The target is Enhancer of rudimentary homolog.

Target sequence: MRFLPIAPCLGEAFEAKEPNSHTILLVQPTKRPEGRTYADYESVNECMEGVCKMYEEHLKRMNPNSPSITYDISQLFDFIDDLADLSCLVYRADTQTYQPYNKDWIKEKIYVLLRRQAQQAGK

Starting binder sequence: PSERELERRLRQAARESMELMREHGFSEDQVRDVRTAAEIFLAQPRAPKAIIVALENFVRLKRQ

Here is the predicted structure of the unmutated complex.
């Protein structure tokens, strides 16, 4: 698996300072409400990795004979845009409530995550 | 608490949270996300108690 090389982002550094932000991902793959489901994670970053893994599993199903999978962020974002809905609820310890965030917010956080991972892989 | 009681609490907390969110200037997208979460959890065999409590906390804080 490979990601595009990208410069680091200040937003990711801020997110890394709140490690116990329990995050609930809400997924609707098609317009059929019966297909709605959720997954939960211990942090925003783990949730974003989960979204990437969902796309990576999709690629593995489409390319079962390939020994490795690579993609760029535009392919991932197209996959996300094709989902009928994607959103998350992020736990706020100070209020003991969940804050909802939409698909665009998720795409932004994934961009930051993949940039950081691409820099670390180039070491 | 029984599964039926948790389901009732989830329905009530979600409804009240969405009403208060609209009153406090949350976007319709944010309200829809809470409704979606409630509907998904109600369709599951076991609703997460933590989200029920968090929704009840939201209601309590906004009614202060």
């Amino acid at each position: 698996m490979r990601f595009l090389p990208i410069a680091p982002c200040l937003g990711e550094a801020f997110e890394a300072k709140e490690p116990n932000s329990h995050t609930i991902l809400l997924v609707q793959p098609t317009k059929r409400p019966e297909g709605r489901t959720y997954a939960d994670y211990e942090s925003v970053n783990e949730c974003m990795e989960g979204v990437c893994k969902m796309y990576e599993e999709h690629l593995k199903r489409m390319n079962p004979n390939s020994p490795s999978i690579t993609y760029d962020i535009s392919q991932l974002f197209d996959f996300i845009d094709d989902l009928a809905d994607l959103s998350c609820l992020v736990y706020r310890a100070d209020t003991q409530t969940y804050q909802p965030y939409n698909k665009d917010w998720i795409k932004e956080k994934i961009y930051v995550l993949l940039r950081r991972q691409a820099q670390q892989a180039g070491k | 608490p029984s599964e039926r009681e948790l389901e009732r609490r989830l329905r009530q907390a979600a409804r009240e949270s969405m009403e208060l969110m609209r009153e406090h200037g949350f976007s319709e997208d944010q309200v829809r996300d809470v409704r979606t979460a409630a509907e998904i959890f109600l369709a599951q065999p076991r609703a997460p108690k933590a989200i029920i409590v968090a929704l009840e906390n939201f209601v309590r804080l906004k009614r202060q």

Every structure and binding outcome described here was computed rather than measured.

## Trial 1: F41->I + L61->N

The F41->I + L61->N variant was assessed first, and its predicted binding was far weaker than that of the starting design, which remained the incumbent. Binder F41, on helix 2, had rested against target I24 and Y38, and binder L61, on helix 3, against target T95. The variant could not be placed reliably on the target. Both mutations reduced nonpolar surface, so either could have been responsible.

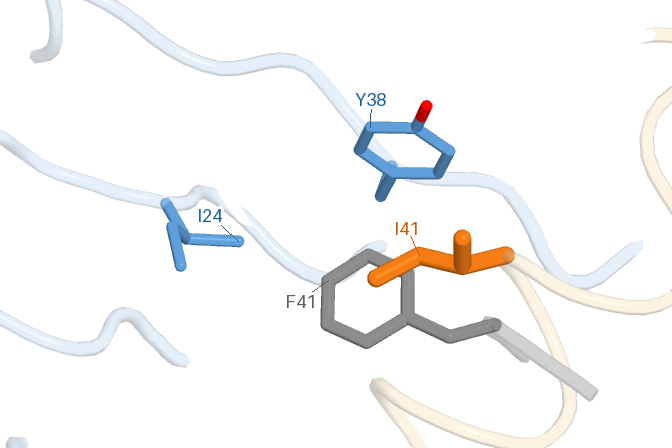
F41->I beside target I24 and Y38, with the old side chain in gray, the new one in orange and target residues in blue. Dashes in these pictures mark polar contacts in a single prediction; only those that persist from model to model count as bonds in the text.

## Trial 2: M21->I

The prediction marked M21->I as probably a much worse binder than the incumbent. Binder M21, on helix 1, had only grazed target P100, yet the variant had no dependable bound pose. So slight a contact does not explain the loss, though a branched isoleucine may have fitted poorly between the binder's own helices.

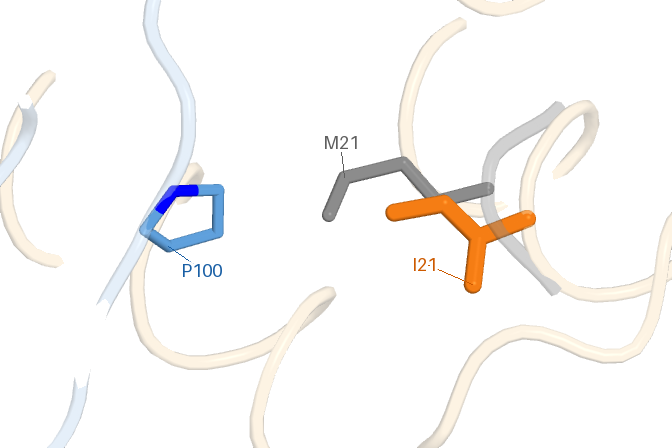
M21->I near target P100, overlaid on the earlier pose.

## Trial 3: F41->W

F41->W was predicted to make the binder far less potent than the incumbent. The phenylalanine's fit against target I24 and Y38 gave way to an uncertain placement. Tryptophan is also aromatic but larger, and together with the isoleucine variant it suggested that this patch needs a particular shape as well as a hydrophobic partner.

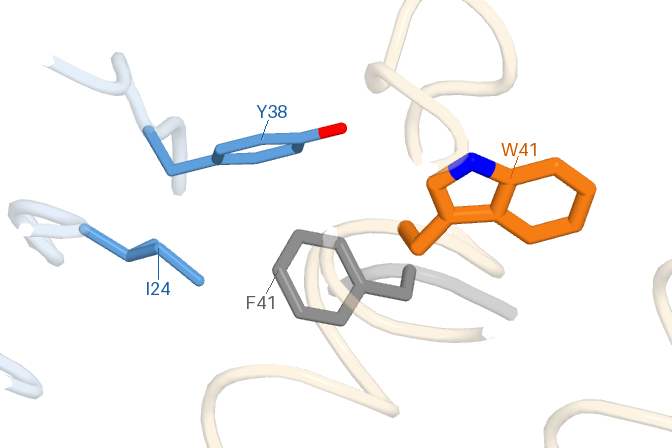
F41->W beside target I24 and Y38.

## Trial 4: Q30->I + I40->F

Modelled binding after Q30->I + I40->F was far worse than the incumbent's. On helix 2, binder Q30 had lain against target P100, and binder I40 across target R36, T37 and Y38. No convincing complex emerged. The ring may have crowded its site, or the polar amide may have been missed, but the two effects could not be separated.

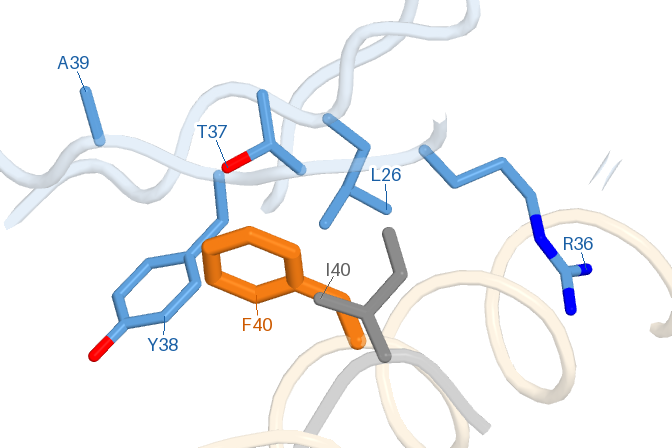
I40->F among target L26, R36, T37, Y38 and A39, overlaid on the earlier pose.

## Trial 5: R32->N + N57->H

For the R32->N + N57->H variant, computed binding was much weaker than the incumbent's. Binder R32 had formed a salt bridge with target D85, while binder N57 had hydrogen bonded to target Q96, including its backbone. The new contacts were uncertain. Asparagine lacks arginine's charge and reach, and histidine presents its polar atoms differently from an amide, so either mutation could have broken a useful pairing.

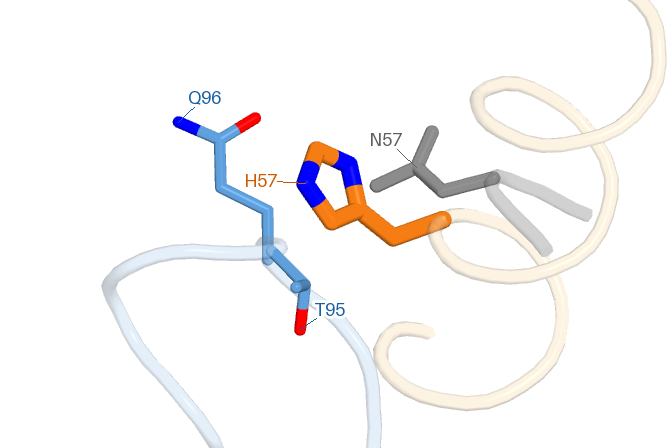
N57->H beside target T95 and Q96.

## Trial 6: E39->D

E39->D was rated a probably worse binder than the incumbent in the prediction. Binder E39 had leaned on target R36 and formed a salt bridge with it, whereas the aspartate variant found no clear pose. Since the charge was unchanged, the loss may reflect aspartate's shorter reach or its poorer suitability for a helix.

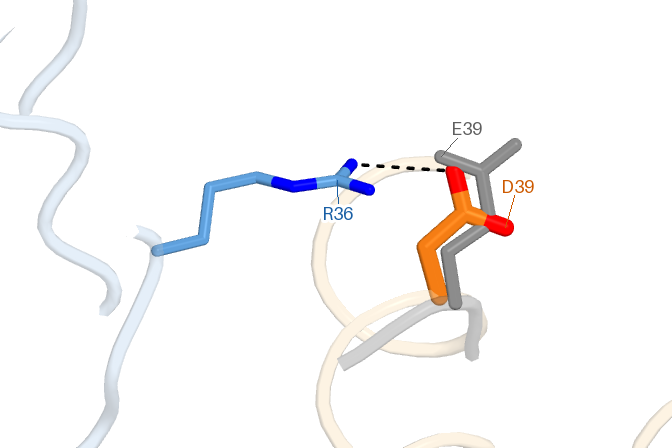
E39->D beside target R36.

## Trial 7: F26->Y + A50->R

F26->Y + A50->R rendered the binder far more potent in the prediction, and both mutations were carried forward in the new incumbent. Binder loop residue 26 only brushed target Q99 before and after. On helix 3, binder A50 had scarcely reached target Y98, whereas R50 lay against target H22 and Y98 and hydrogen bonded to H22. These contacts offer a plausible explanation, but neither mutation was made alone, so the gain belongs to the pair.

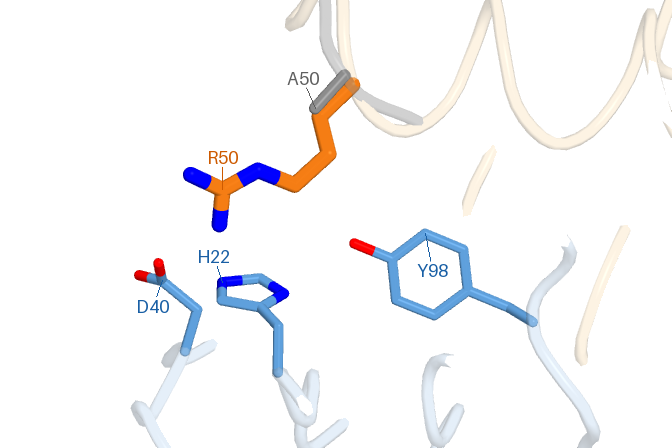
A50->R among target H22, D40 and Y98.

## Trial 8: I40->P

Expected binding after I40->P was far worse than that of the new incumbent. Binder I40 had covered target R36, T37 and Y38, and the variant had no trustworthy placement. Proline lacks the backbone hydrogen bond donor that a helix uses, so it probably distorted helix 2 as well as shrinking the contact.

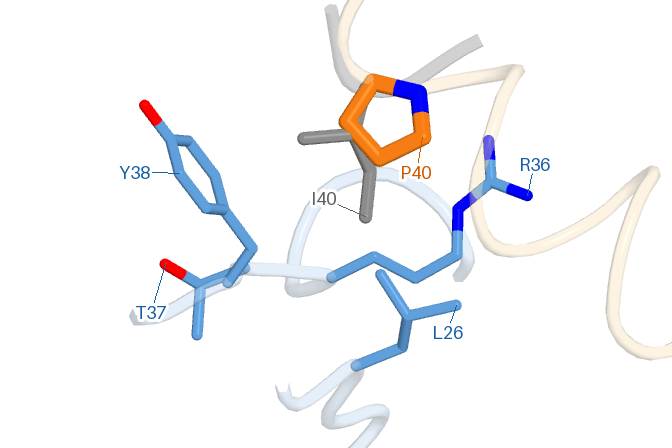
I40->P among target L26, R36, T37 and Y38, overlaid on the earlier pose.

## Trial 9: Y26->R + A54->Q

The Y26->R + A54->Q variant came next, and its predicted binding was far weaker than the incumbent's. Binder Y26 had skimmed target Q99, and binder A54 had sat against target T97 and Y98. The variant's pose was unresolved. Glutamine may have been too large for alanine's space, but the loop mutation could equally have caused the loss.

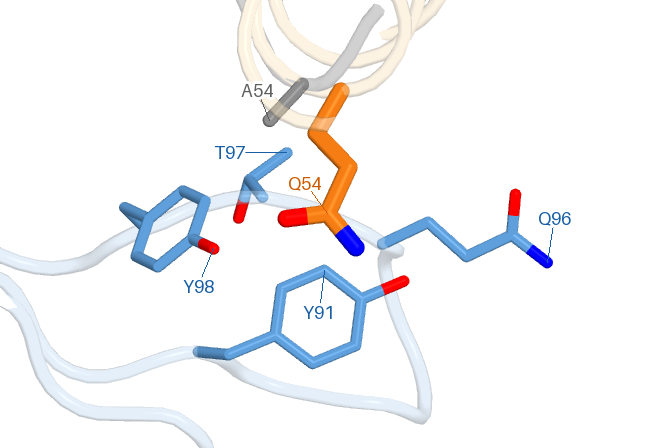
A54->Q among target Y91, Q96, T97 and Y98, overlaid on the earlier pose.

## Trial 10: R50->H

The computation marked R50->H as probably a worse binder than the incumbent. Binder R50 had hydrogen bonded to target H22 and pressed against target H22 and Y98, while histidine made only glancing contact with either. Alanine had also fallen short of these rings, which suggests that arginine's length mattered.

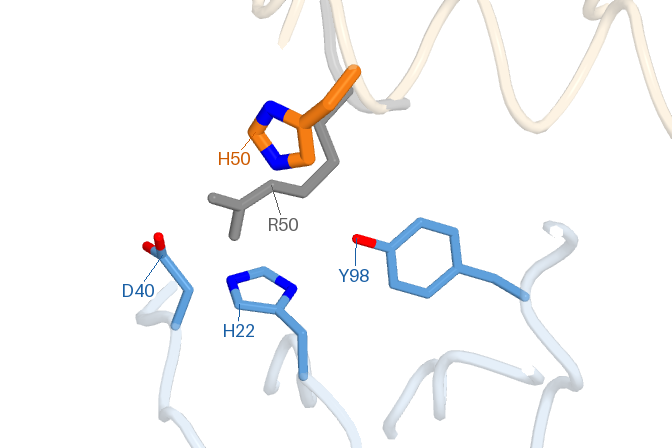
R50->H among target H22, D40 and Y98.

## Trial 11: F58->L

F58->L left the binder with far lower predicted potency than the incumbent. Binder F58, on helix 3, had packed against target T97, and the leucine variant could not be positioned with confidence. Leucine is hydrophobic too, so the broad ring was probably needed to cover the target or to support the binder's fold.

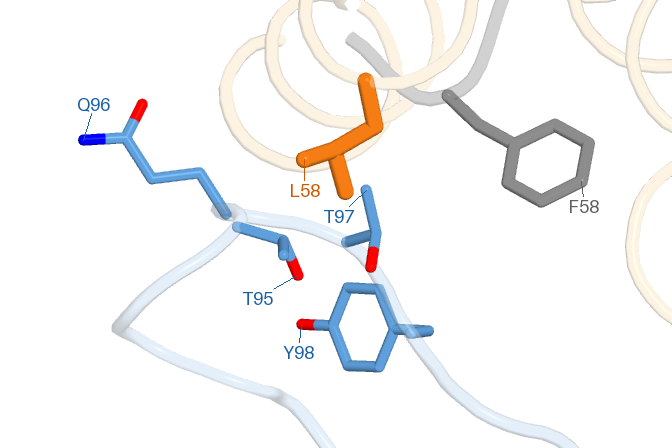
F58->L beside target T95, Q96, T97 and Y98, overlaid on the earlier pose.

## Trial 12: Y26->L

Computed binding after Y26->L was much worse than the incumbent's. Binder Y26 had made only marginal contact with target Q99, and the variant lacked a reliable pose. The contacts leave this result unexplained, though an aromatic ring may help hold the binder's loop in shape.

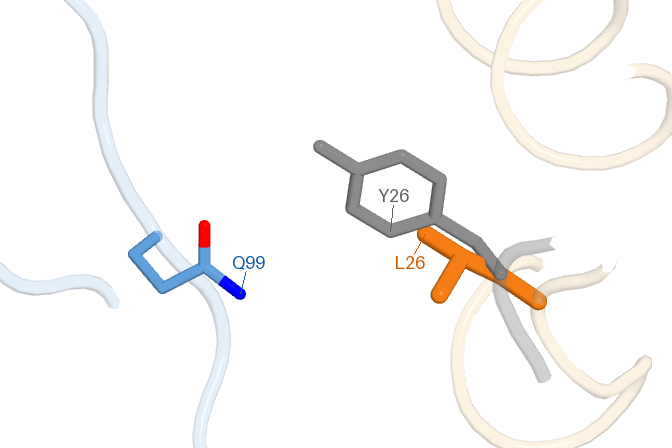
Y26->L near target Q99, overlaid on the earlier pose.

## Trial 13: Y26->R

Y26->R was assessed alone here, and its modelled binding was far weaker than the incumbent's. The light touch on target Q99 again gave way to an uncertain complex, consistent with a structural role for the ring. This mutation sufficed for a large loss, so trial 9 could not establish whether A54->Q was harmful.

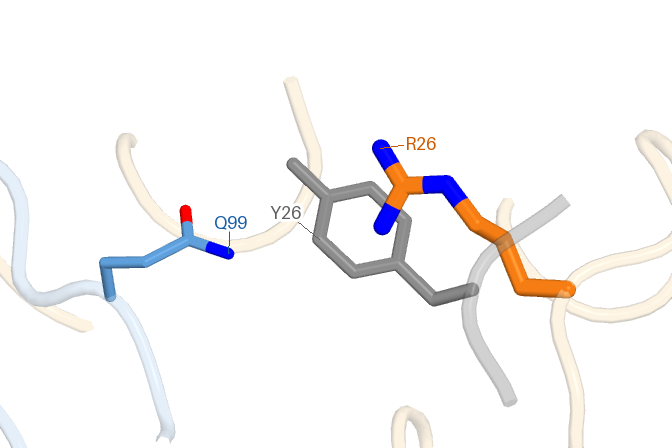
Y26->R near target Q99, overlaid on the earlier pose.

## Trial 14: I40->E

The prediction classed I40->E as probably a far worse binder than the incumbent. Isoleucine's packing against target R36, T37 and Y38 was replaced by no credible arrangement, despite the nearby positive charge of R36. Burying a carboxylate was probably costly. Along with the phenylalanine and proline variants, this pointed to a need for a medium-sized nonpolar residue that a helix can accommodate.

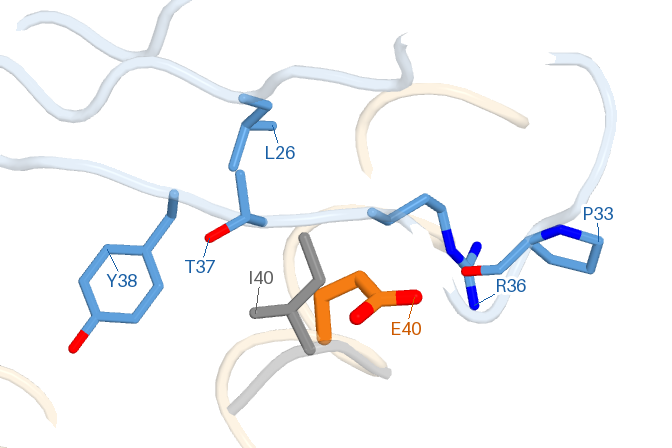
I40->E among target L26, P33, R36, T37 and Y38, overlaid on the earlier pose.

## Trial 15: E39->Y

E39->Y was predicted to render the binder much less potent than the incumbent. The salt bridge from binder E39 to target R36 disappeared, and tyrosine hardly met the arginine. Aspartate had kept the charge and cost less, suggesting that both charge and reach counted here.

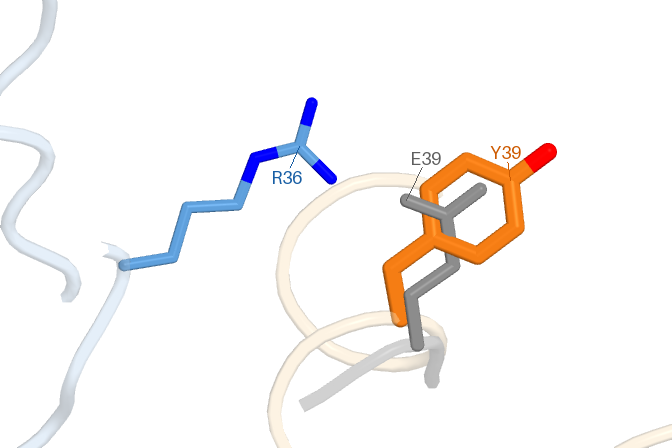
E39->Y beside target R36.

## Trial 16: I51->F

Predicted binding after I51->F was better than the incumbent's, and the mutation was kept. Binder I51, on helix 3, had rested on target Y98, and phenylalanine retained that contact while reaching target L89. The larger side chain probably filled this hydrophobic patch more completely. Elsewhere, binder T36 came against target L26 and binder Q44 gained a hydrogen bond to target Y38. Binder E39 lost its packing against target R36 but kept the salt bridge.

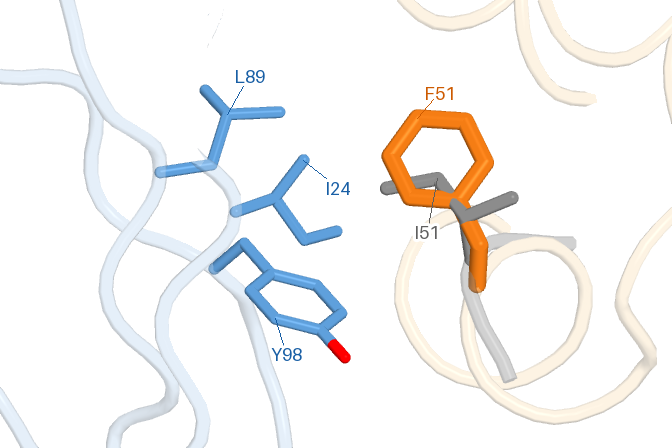
I51->F among target I24, L89 and Y98.

## The final design

The best design carried F26->Y + A50->R + I51->F. It had a confidently modelled interface and was predicted to bind far better than the start.

Final binder sequence: PSERELERRLRQAARESMELMREHGYSEDQVRDVRTAAEIFLAQPRAPKRFIVALENFVRLKRQ

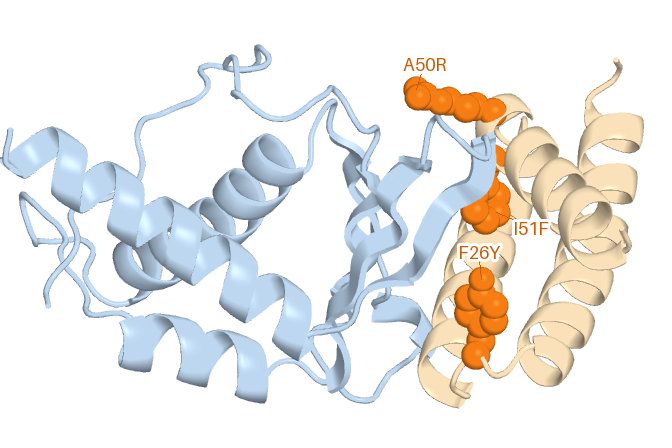
The final complex, with the target in pale blue, the binder in pale orange and side chains that differ from the start as orange spheres.

## What the target wants

The predictions favor a binder that lays closely fitting nonpolar side chains from helices 2 and 3 across the target's strands. On helix 2, these were binder A37 against target L26, I40 against target R36 to Y38, and F41 against target I24 and Y38. On helix 3, they were an aromatic F51 against target L89 and Y98, with binder A54 and F58 against target T97.

Around this core, the predictions favor polar side chains with enough reach, notably binder E39 for target R36 and binder R50 for target H22, the latter a packing contact in the final model. Binder Q30, R32 and N57 paired with target P100, D85 and Q96 respectively, though none was tested alone. They also favor keeping binder M21 and an aromatic residue at binder position 26, despite their slight contact with the target.

The predictions argue against proline or an acid at binder position 40, against replacing the phenylalanines at 41 and 58 even with other hydrophobic residues, against shortening the side chains at 39 and 50, and against removing the negative charge at 39.